# Designing an antibody Fv against an IF-2 domain-containing protein

The target, a tetrapod translation initiation factor IF-2 domain-containing protein: MGDISETDISLAETFNGVVFGFSVKANESIKRLAAKKGIKIKLHNVIYKLIEDLKEELNSRLPPAMVENTIGEASVLDIFSVTVGKTKIPVAGCRVQKGLLDKKMKFKLIRNGDVIWKGYLSSLKHHKDDVQVIKMGMDCGLSLDKNIEFNIGDEIICYEEKEVQQTTSWDPGF

The starting heavy chain (HC) and light chain (LC), each numbered sequentially: VH: EVQLVESGGGLVKPGGSLKLSCAASGFTFRDYETSWVRQSPEKRLEWVATISMGVGDTYYPDSVKGRFTISRDNAKNTLYLQMSSLRSDDTAIYYCTRESEDSHALEYWGQGTILTVSS VL: DIVVTQSPKFMSTSAGDRVSITCKARQDYNGTFNWYQQKPGQSPKLLIYRASNRHTGVPDRFTGSGSGTDFTLTISSVQSEDVADYFCQQHFLDITTFGAGTKLELK

Structure prediction before any mutation:
């Protein structure tokens, strides 16, 4: 309503808020008080800039979200097992259909559209040699960090997770 | 915030039975593997049961196999450990744990509930 | 059988010192080793997963290293808040085993 007051700064301090003003002023003593208390004052004379600034402030208070970024895809074409000690380890013979498989990345197993395992590979081989990366169009043998039996036609997805900044959908209705 | 709160511990005589509960919140319970880990009075950690995501397969070490049963109620976000034929060496703090989705490390631990097996 | 041997059992050191705790596995399972910290009166907390990855919020002074069957947790400059028990863990398929633990004290 009116120019920014000492009361407005006190309220913002109490609630860890930001003071927005539209077509109003803050005198030098109020600006110094806000700065001393670490309270931001944002003044605008154009309504669309106020709305943009308000949206930016709301967005900055949202926690980040995690999303999966697919690095590669492979199909299970053959099924084997390897004995280590007294334990049989399931092994999938795969072909990379898209992108690449990188043993350092995260993996998931998809069967009939359902995720049935997430984790890391325990081994990745090409022509019996241990490798870190298998590229598109190549065959590989792989095993998982859990005792999961493979089916022919299972999909192996190589992915990473990335943080993204969330945004509000708030609409002030002007 | 992920929270795991164990309950149901107490004093039981040898040969007795007890059921532990763990209330889970702050995450989609059905999508995670969960485990029970116990800590002896000598501070040694021992894994005692795991149940996989969903309705899940169950896994046990030989020390408790046949005596302990892990289960989950995904509608109530609750993990259980049914213990029977209890022995004095089952005396421990029992922790409810949640595995990381993909690394399978025990990422979150509850505060624990104490089981004492004594005559 | 998964067998994990942790050493030393006890360690007494001065603040600012560099310390190392070792675990030996019988079998190489591609870096499935994890490390946990348990401060007095608290539950264990994850420090390091898959041999060398720091869990969220773990200070840089904690470093996991090793491969194959020999794994090491190093604290580059011990702080007073690092007084705790430390445990390694090996995970293979459906079985999990912990090391016997290391108690870290300050002189």
């Amino acid at each position: 309503m009116g120019d920014i007051s000492e009361t407005d700064i006190s309220l913002a301090e109490t609630f860890n808020g930001v003071v927005f003003g539209f077509s109003v002023k803050a005198n030098e003593s109020i600006k110094r008080l806000a700065a001393k208390k670490g309270i931001k004052i944002k003044l605008h004379n154009v309504i669309y800039k106020l709305i943009e600034d308000l949206k930016e402030e709301l967005n900055s208070r949202l926690p980040p979200a995690m999303v999966e970024n697919t690095i590669g895809e492979a199909s299970v074409l053959d099924i084997f097992s390897v004995t280590v000690g007294k334990t049989k380890i399931p092994v999938a013979g795969c072909r990379v259909q898209k992108g690449l498989l990188d043993k350092k990345m995260k993996f998931k197993l998809i069967r009939n559209g359902d995720v049935i395992w997430k984790g890391y590979l325990s081994s990745l081989k090409h022509h019996k040699d241990d490798v870190q990366v298998i590229k598109m169009g190549m065959d590989c043998g792989l095993s998982l960090d859990k005792n999961i039996e493979f089916n022919i036609g299972d999909e192996i997805i190589c992915y990473e997770e990335k943080e993204v900044q969330q945004t509000t959908s708030w609409d002030p209705g002007f | 915030e992920v929270q795991l709160v164990e309950s149901g511990g107490g004093l039981v005589k040898p040969g007795g039975s007890l059921k532990l509960s763990c209330a889970a919140s702050g995450f989609t319970f059905r999508d995670y593997e969960t485990s029970w880990v116990r800590q002896s009075p000598e501070k040694r950690l021992e894994w005692v049961a795991t149940i996989s995501m969903g309705v899940g397969d169950t896994y046990y070490p030989d020390s408790v196999k046949g005596r302990f049963t892990i289960s989950r109620d995904n509608a109530k976000n609750t993990l259980y450990l049914q213990m029977s034929s209890l022995r004095s060496d089952d005396t421990a703090i029992y922790y409810c744990t949640r595995e990381s989705e993909d690394s399978h490390a025990l990422e979150y631990w509850g505060q624990g509930t104490i089981l004492t097996v004594s005559s | 059988d998964i067998v994990v041997t942790q050493s030393p059992k006890f360690m007494s050191t001065s603040a600012g010192d560099r310390v190392s705790i070792t675990c030996k596995a019988r079998q190489d399972y591609n870096g499935t080793f994890n490390w946990y910290q348990q401060k007095p009166g608290q539950s264990p907390k994850l420090l390091i997963y898959r041999a060398s990855n720091r869990h969220t919020g773990v200070p840089d002074r904690f470093t996991g290293s090793g491969s194959g069957t020999d794994f090491t947790l190093t604290i580059s400059s011990v702080q007073s808040e690092d007084v705790a028990d430390y445990f390694c863990q090996q995970h293979f398929l459906d079985i999990t085993t912990f090391g016997a633990g290391t108690k870290l004290e300050l002189k």

Every structure and effect reported here was computed by a predictive model, not measured.

## Step 1: HC D102A + LC L93E

With HC D102A + LC L93E, predicted binding got worse. HC Asp102, in CDR-H3, had formed a salt bridge with target Lys106 and rested against Lys118, while LC Leu93, in CDR-L3, lay against the target's Lys146 and Asn147. The mutant had no reliable pose, so neither mutation could be singled out. The starting design remained the template.

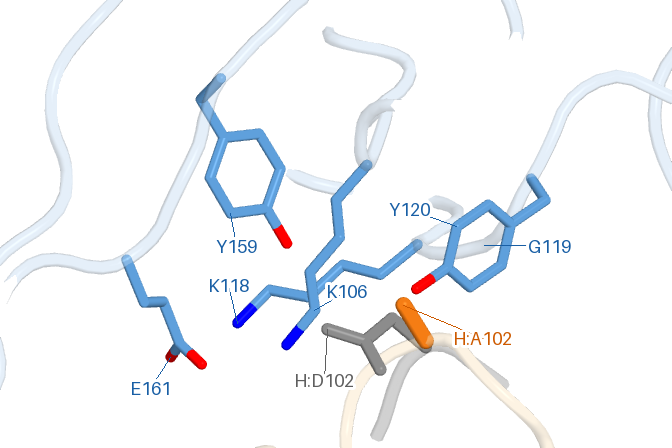
HC D102A near target Lys106, Lys118 and Glu161, with the old side chain gray, the new one orange and target residues blue. Only one of the repeated predictions is pictured each time, with dashes for its possible hydrogen bonds; the description keeps to bonds found in a majority of the models.

## Step 2: HC D102N + LC N30K + LC Y49L

Swapping in HC D102N + LC N30K + LC Y49L left a weaker predicted binder, which was dropped. Asparagine kept the shape of HC Asp102 without its charge. LC Asn30, in CDR-L1, had hydrogen-bonded to the backbone of target Leu121, something a long lysine might struggle to reproduce. Framework residue LC Tyr49 had made no lasting contact. The model could not place this variant confidently, leaving the cause open.

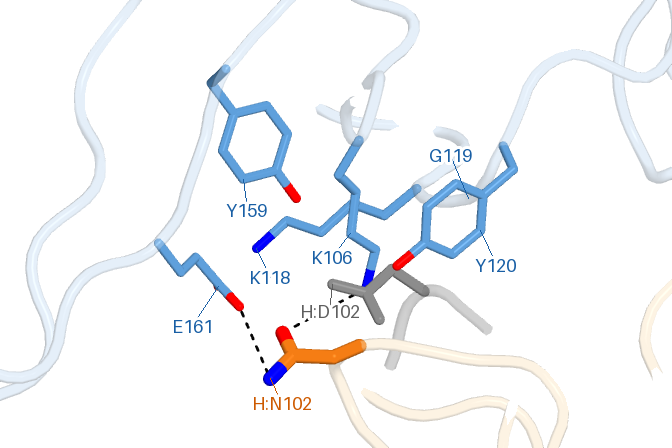
HC D102N with target Lys106, Lys118 and Glu161.

## Step 3: HC E101L + HC D102Y + LC L93V

Put simply, HC E101L + HC D102Y + LC L93V made the modelled Fv stick less tightly. The two HC mutations removed the acids that paired with target Lys118 and Lys106, while valine shortened the LC side chain beside target Lys146. Losing both salt bridges may have been costly, but no dependable pose emerged to show it. The template was unchanged.

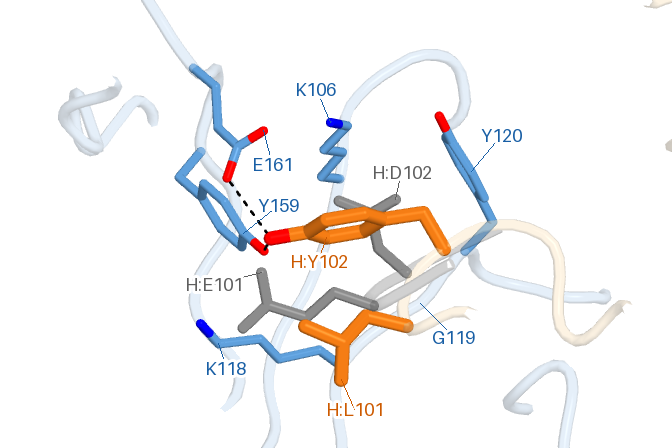
HC E101L + HC D102Y beside target Lys106, Lys118 and Glu161.

## Step 4: HC D102S

When it came to HC D102S, predicted binding improved. Aspartate had bridged to target Lys106, but it also sat close to the like charge of target Glu161. Serine still packed against Lys106, and relief from that repulsion plausibly outweighed the lost bridge. The earlier mutations here had also removed the charge, so their companions or their own shapes may have been the problem. This became the template.

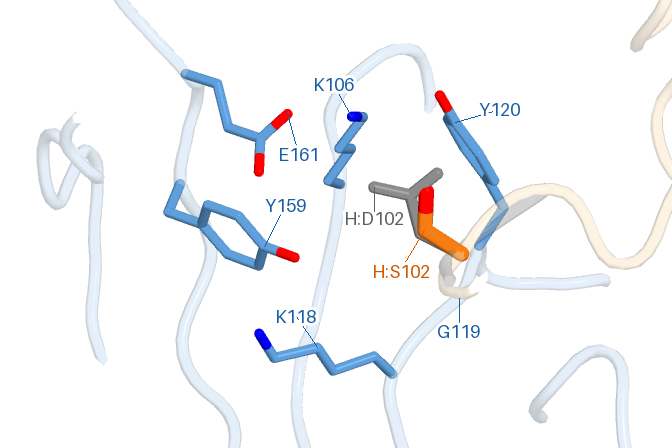
HC D102S among target Lys106, Lys118 and Glu161.

## Step 5: LC L93F + LC D94N

Introducing LC L93F + LC D94N gave a much weaker predicted binder. In the template, LC Leu93 made a backbone-to-backbone hydrogen bond with target Asp145 and leaned on Lys146 and Asn147, while LC Asp94 only grazed Asn147. Phenylalanine might have crowded this target loop, but the mutant's pose was too uncertain to tell. Neither mutation was kept.

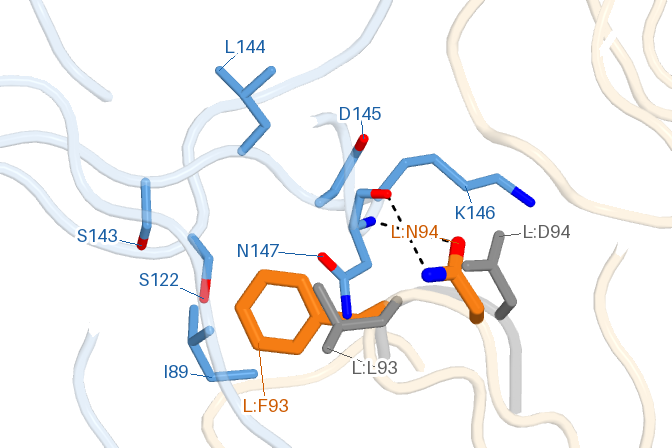
LC L93F + LC D94N at target Asp145, Lys146 and Asn147.

## Step 6: LC Y29F + LC L93F + LC D94N

LC Y29F + LC L93F + LC D94N loosened the predicted hold on the target. This repeated the previous pair and also took the hydroxyl off LC Tyr29, a CDR-L1 residue that just brushed target Val84. The drop was milder than with the pair alone, though no trustworthy pose explained why. The template stood.

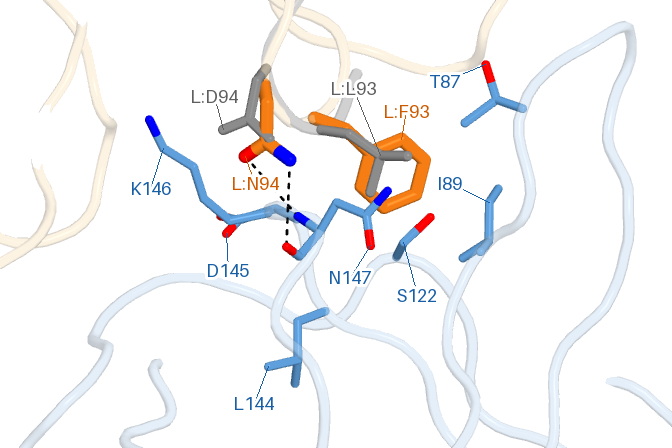
LC L93F + LC D94N with target Ile89, Lys146 and Asn147.

## Step 7: LC D94N

With LC D94N alone, predicted binding got much worse. Exchanging the acid for an amide cost the complex its confident pose, which the faint contact between LC Asp94 and target Asn147 did not explain. This mutation was therefore enough for a large loss, even without LC Phe93. It was not kept.

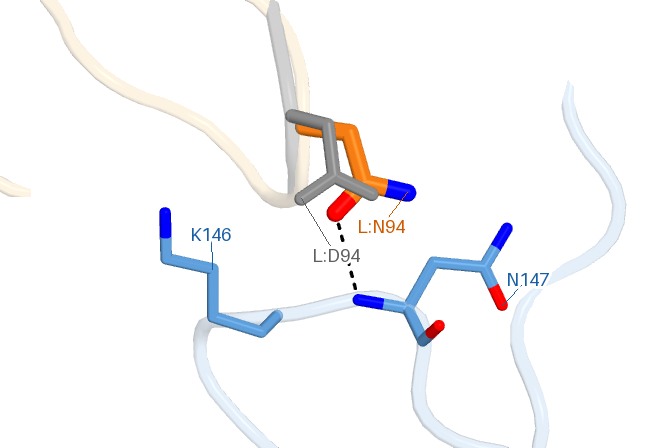
LC D94N next to target Lys146 and Asn147.

## Step 8: HC E33D + LC L93A + LC D94N

Swapping in HC E33D + LC L93A + LC D94N produced a far stronger predicted binder. The shorter HC Asp33, in CDR-H1, preserved the salt bridge to target Lys146. LC Ala93 gave up leucine's contacts and only skimmed target Thr87 and Asn147, but LC Asn94 now packed against Asn147 and hydrogen-bonded to its backbone. Elsewhere, HC Met53 reached target Ile116 and LC Asn30 bonded to target Ser122, although HC Glu101 came near the like-charged target Glu68.

The effect of LC D94N thus depended on its company. Perhaps the smaller neighbor let the amide settle against the target loop, but HC E33D may have contributed too. All three entered the template.

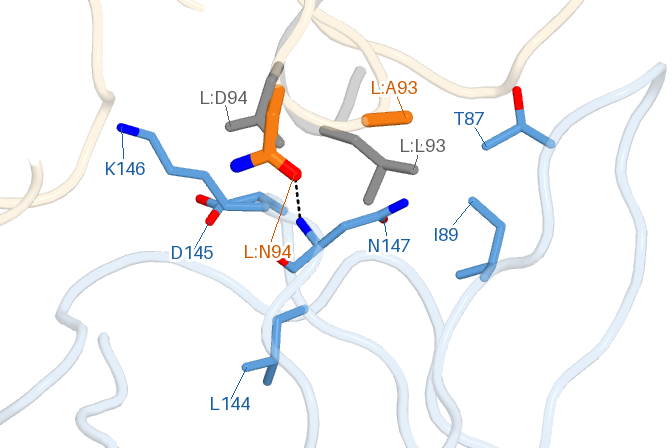
LC L93A + LC D94N alongside target Thr87, Lys146 and Asn147.

## Step 9: HC G54A + LC Y29F

HC G54A + LC Y29F made the Fv stick more tightly in the prediction. HC Gly54, in CDR-H2, had made no steady contact, whereas alanine's methyl group sat against target Ile116. LC Phe29 packed on target Val84, which tyrosine had hardly reached. Both mutations matched nonpolar side chains to nonpolar strand residues, so either could have helped. HC Val55 also met Ile116, and HC Arg30 gained a salt bridge to target Asp114. The pair was carried forward.

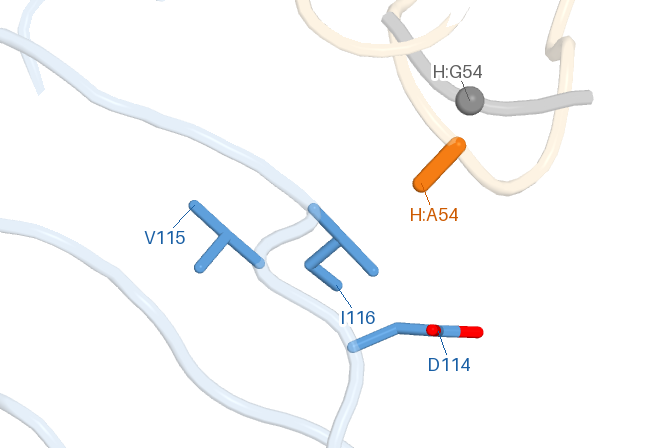
HC G54A by target Asp114, Val115 and Ile116.

## Step 10: LC N30G + LC R50I

For LC N30G + LC R50I, predicted binding declined. LC Asn30 had hydrogen-bonded to target Ser122, including its backbone, and LC Arg50, in CDR-L2, had lain against target Tyr120. Neither replacement held a contact, probably because both were too short. HC Ala54 also lost target Ile116. New packing of HC Met53 on target Lys118 and HC Ser102 on Tyr120 evidently did not compensate, and the template stayed.

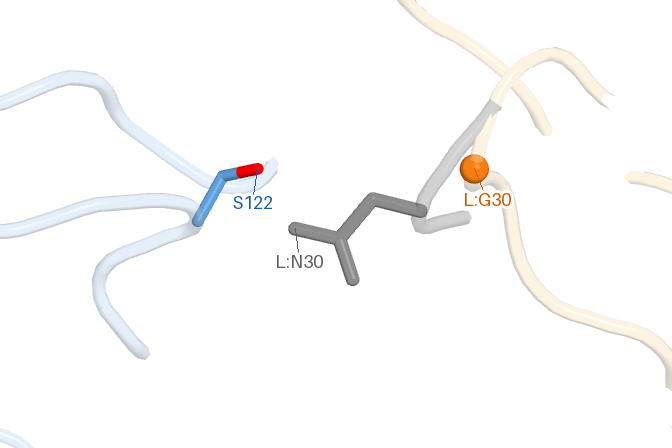
LC N30G opposite target Ser122.

## Step 11: HC D33P + HC H104Y

Introducing HC D33P + HC H104Y left a far weaker predicted binder. Proline removed a salt bridge to target Lys146 and could have distorted the local backbone. The bulkier tyrosine replaced a CDR-H3 histidine that had hydrogen-bonded to target Asp145 and the Lys118 backbone, and packed on Asp145 and Lys146. With no credible pose, the two effects could not be separated. Both were discarded.

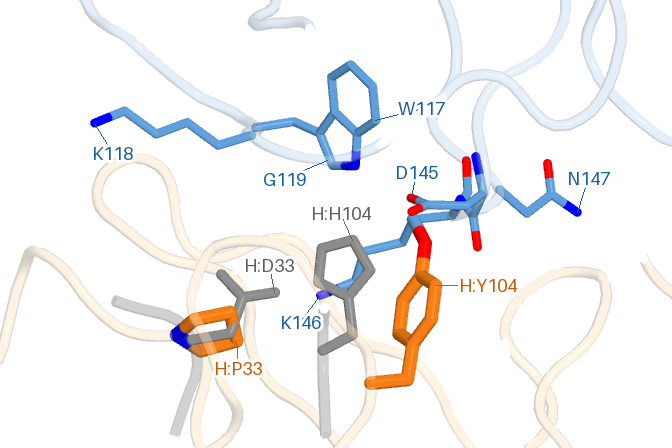
HC D33P + HC H104Y around target Lys118, Asp145 and Lys146.

## Step 12: HC E101F + LC F92M

In short, HC E101F + LC F92M made the modelled Fv stick much less tightly. HC Phe101 escaped the like charges of target Glu68 and Glu161 and still lay against Lys118, but it could not form the salt bridge. LC Phe92 had covered target Val84 and Ile89, while the flexible methionine merely grazed Thr87. HC Ala54 and Val55 lost target Ile116, and HC Ser102 lost target Lys106, suggesting a wider shift. The template was retained.

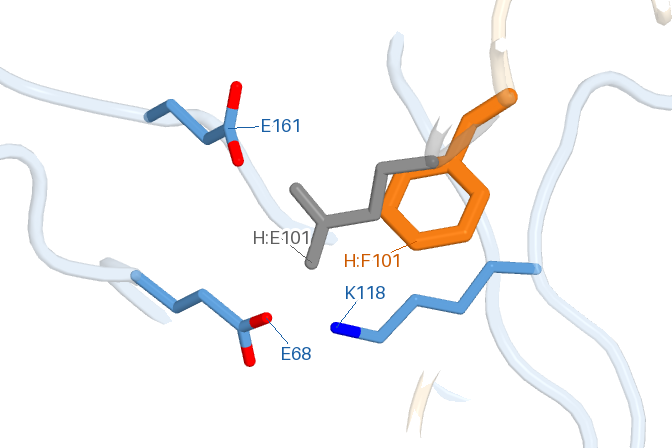
HC E101F with target Glu68, Lys118 and Glu161.

## Step 13: HC H104S

With HC H104S, predicted binding stayed about where it was. Serine lost both of histidine's hydrogen bonds and kept only a light touch on target Lys146, while HC Met53 picked up target Lys118. Those bonds were apparently dispensable, which pointed to HC Pro33 or the bulk of HC Tyr104 as the trouble in step 11. The template kept its histidine.

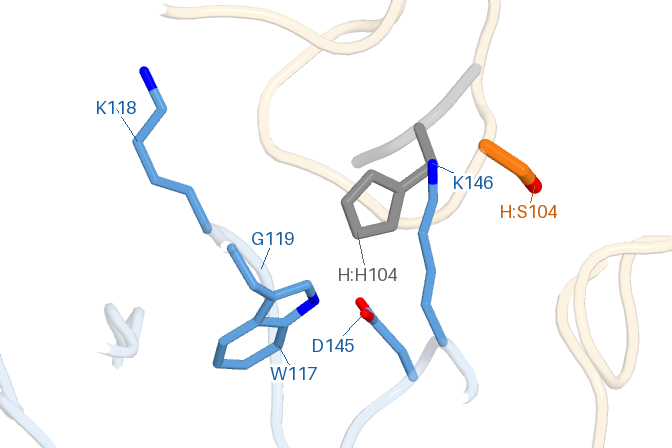
HC H104S near target Lys118, Asp145 and Lys146.

## Step 14: HC F29I + LC F33L

Swapping in HC F29I + LC F33L gave a stronger predicted binder. Neither position, in CDR-H1 and CDR-L1 respectively, touched the target consistently before or after, so contacts did not explain the gain. The smaller aliphatic side chains may have changed how these loops were supported from within. Both were kept.

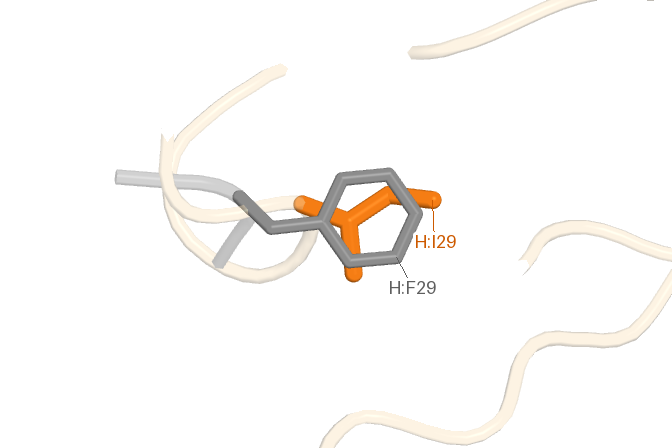
HC F29I, with no target residue close enough to draw.

## What the target wanted

Step 14 gave the best design overall, with a confident interface and much better predicted binding than the start. It carried HC F29I + E33D + G54A + D102S and LC Y29F + F33L + L93A + D94N.

Its sequence: VH: EVQLVESGGGLVKPGGSLKLSCAASGFTIRDYDTSWVRQSPEKRLEWVATISMAVGDTYYPDSVKGRFTISRDNAKNTLYLQMSSLRSDDTAIYYCTRESESSHALEYWGQGTILTVSS VL: DIVVTQSPKFMSTSAGDRVSITCKARQDFNGTLNWYQQKPGQSPKLLIYRASNRHTGVPDRFTGSGSGTDFTLTISSVQSEDVADYFCQQHFANITTFGAGTKLELK

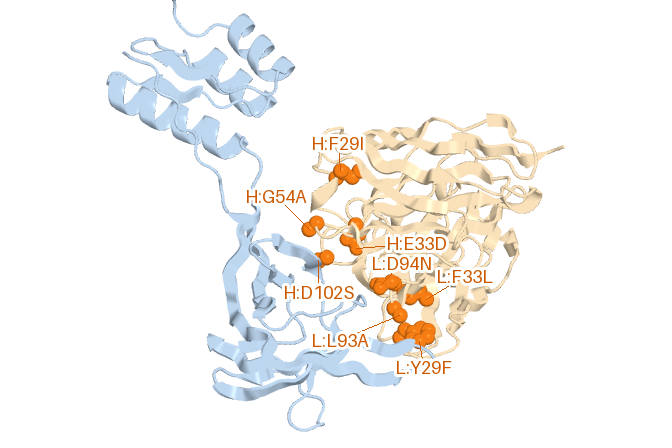
The final complex, with the target pale blue, the binder pale orange and mutated side chains as orange spheres.

The predictions favored acids at HC 33 and 99 around target Lys146, glutamate at HC 101 for target Lys118, and arginine at HC 30 for target Asp114. At HC 102, beside target Glu161, small neutral serine did better than aspartate.

They also favored nonpolar cover: HC Met53, Ala54 and Val55 over target Ile116, and phenylalanines at LC 29 and 92 by target Val84 and Ile89. LC Asn30 supplied a hydrogen bond to target Ser122, and the long LC Arg50 reached target Tyr120. LC Asn94 suited target Asn147 only once LC Ala93 and HC Asp33 accompanied it. HC 104 accepted histidine or serine.

The predictions argued against LC D94N on its own and, less certainly because these came in combinations, against losing the acids at HC 33 or 101, replacing LC Phe92, or shortening LC Asn30 and Arg50.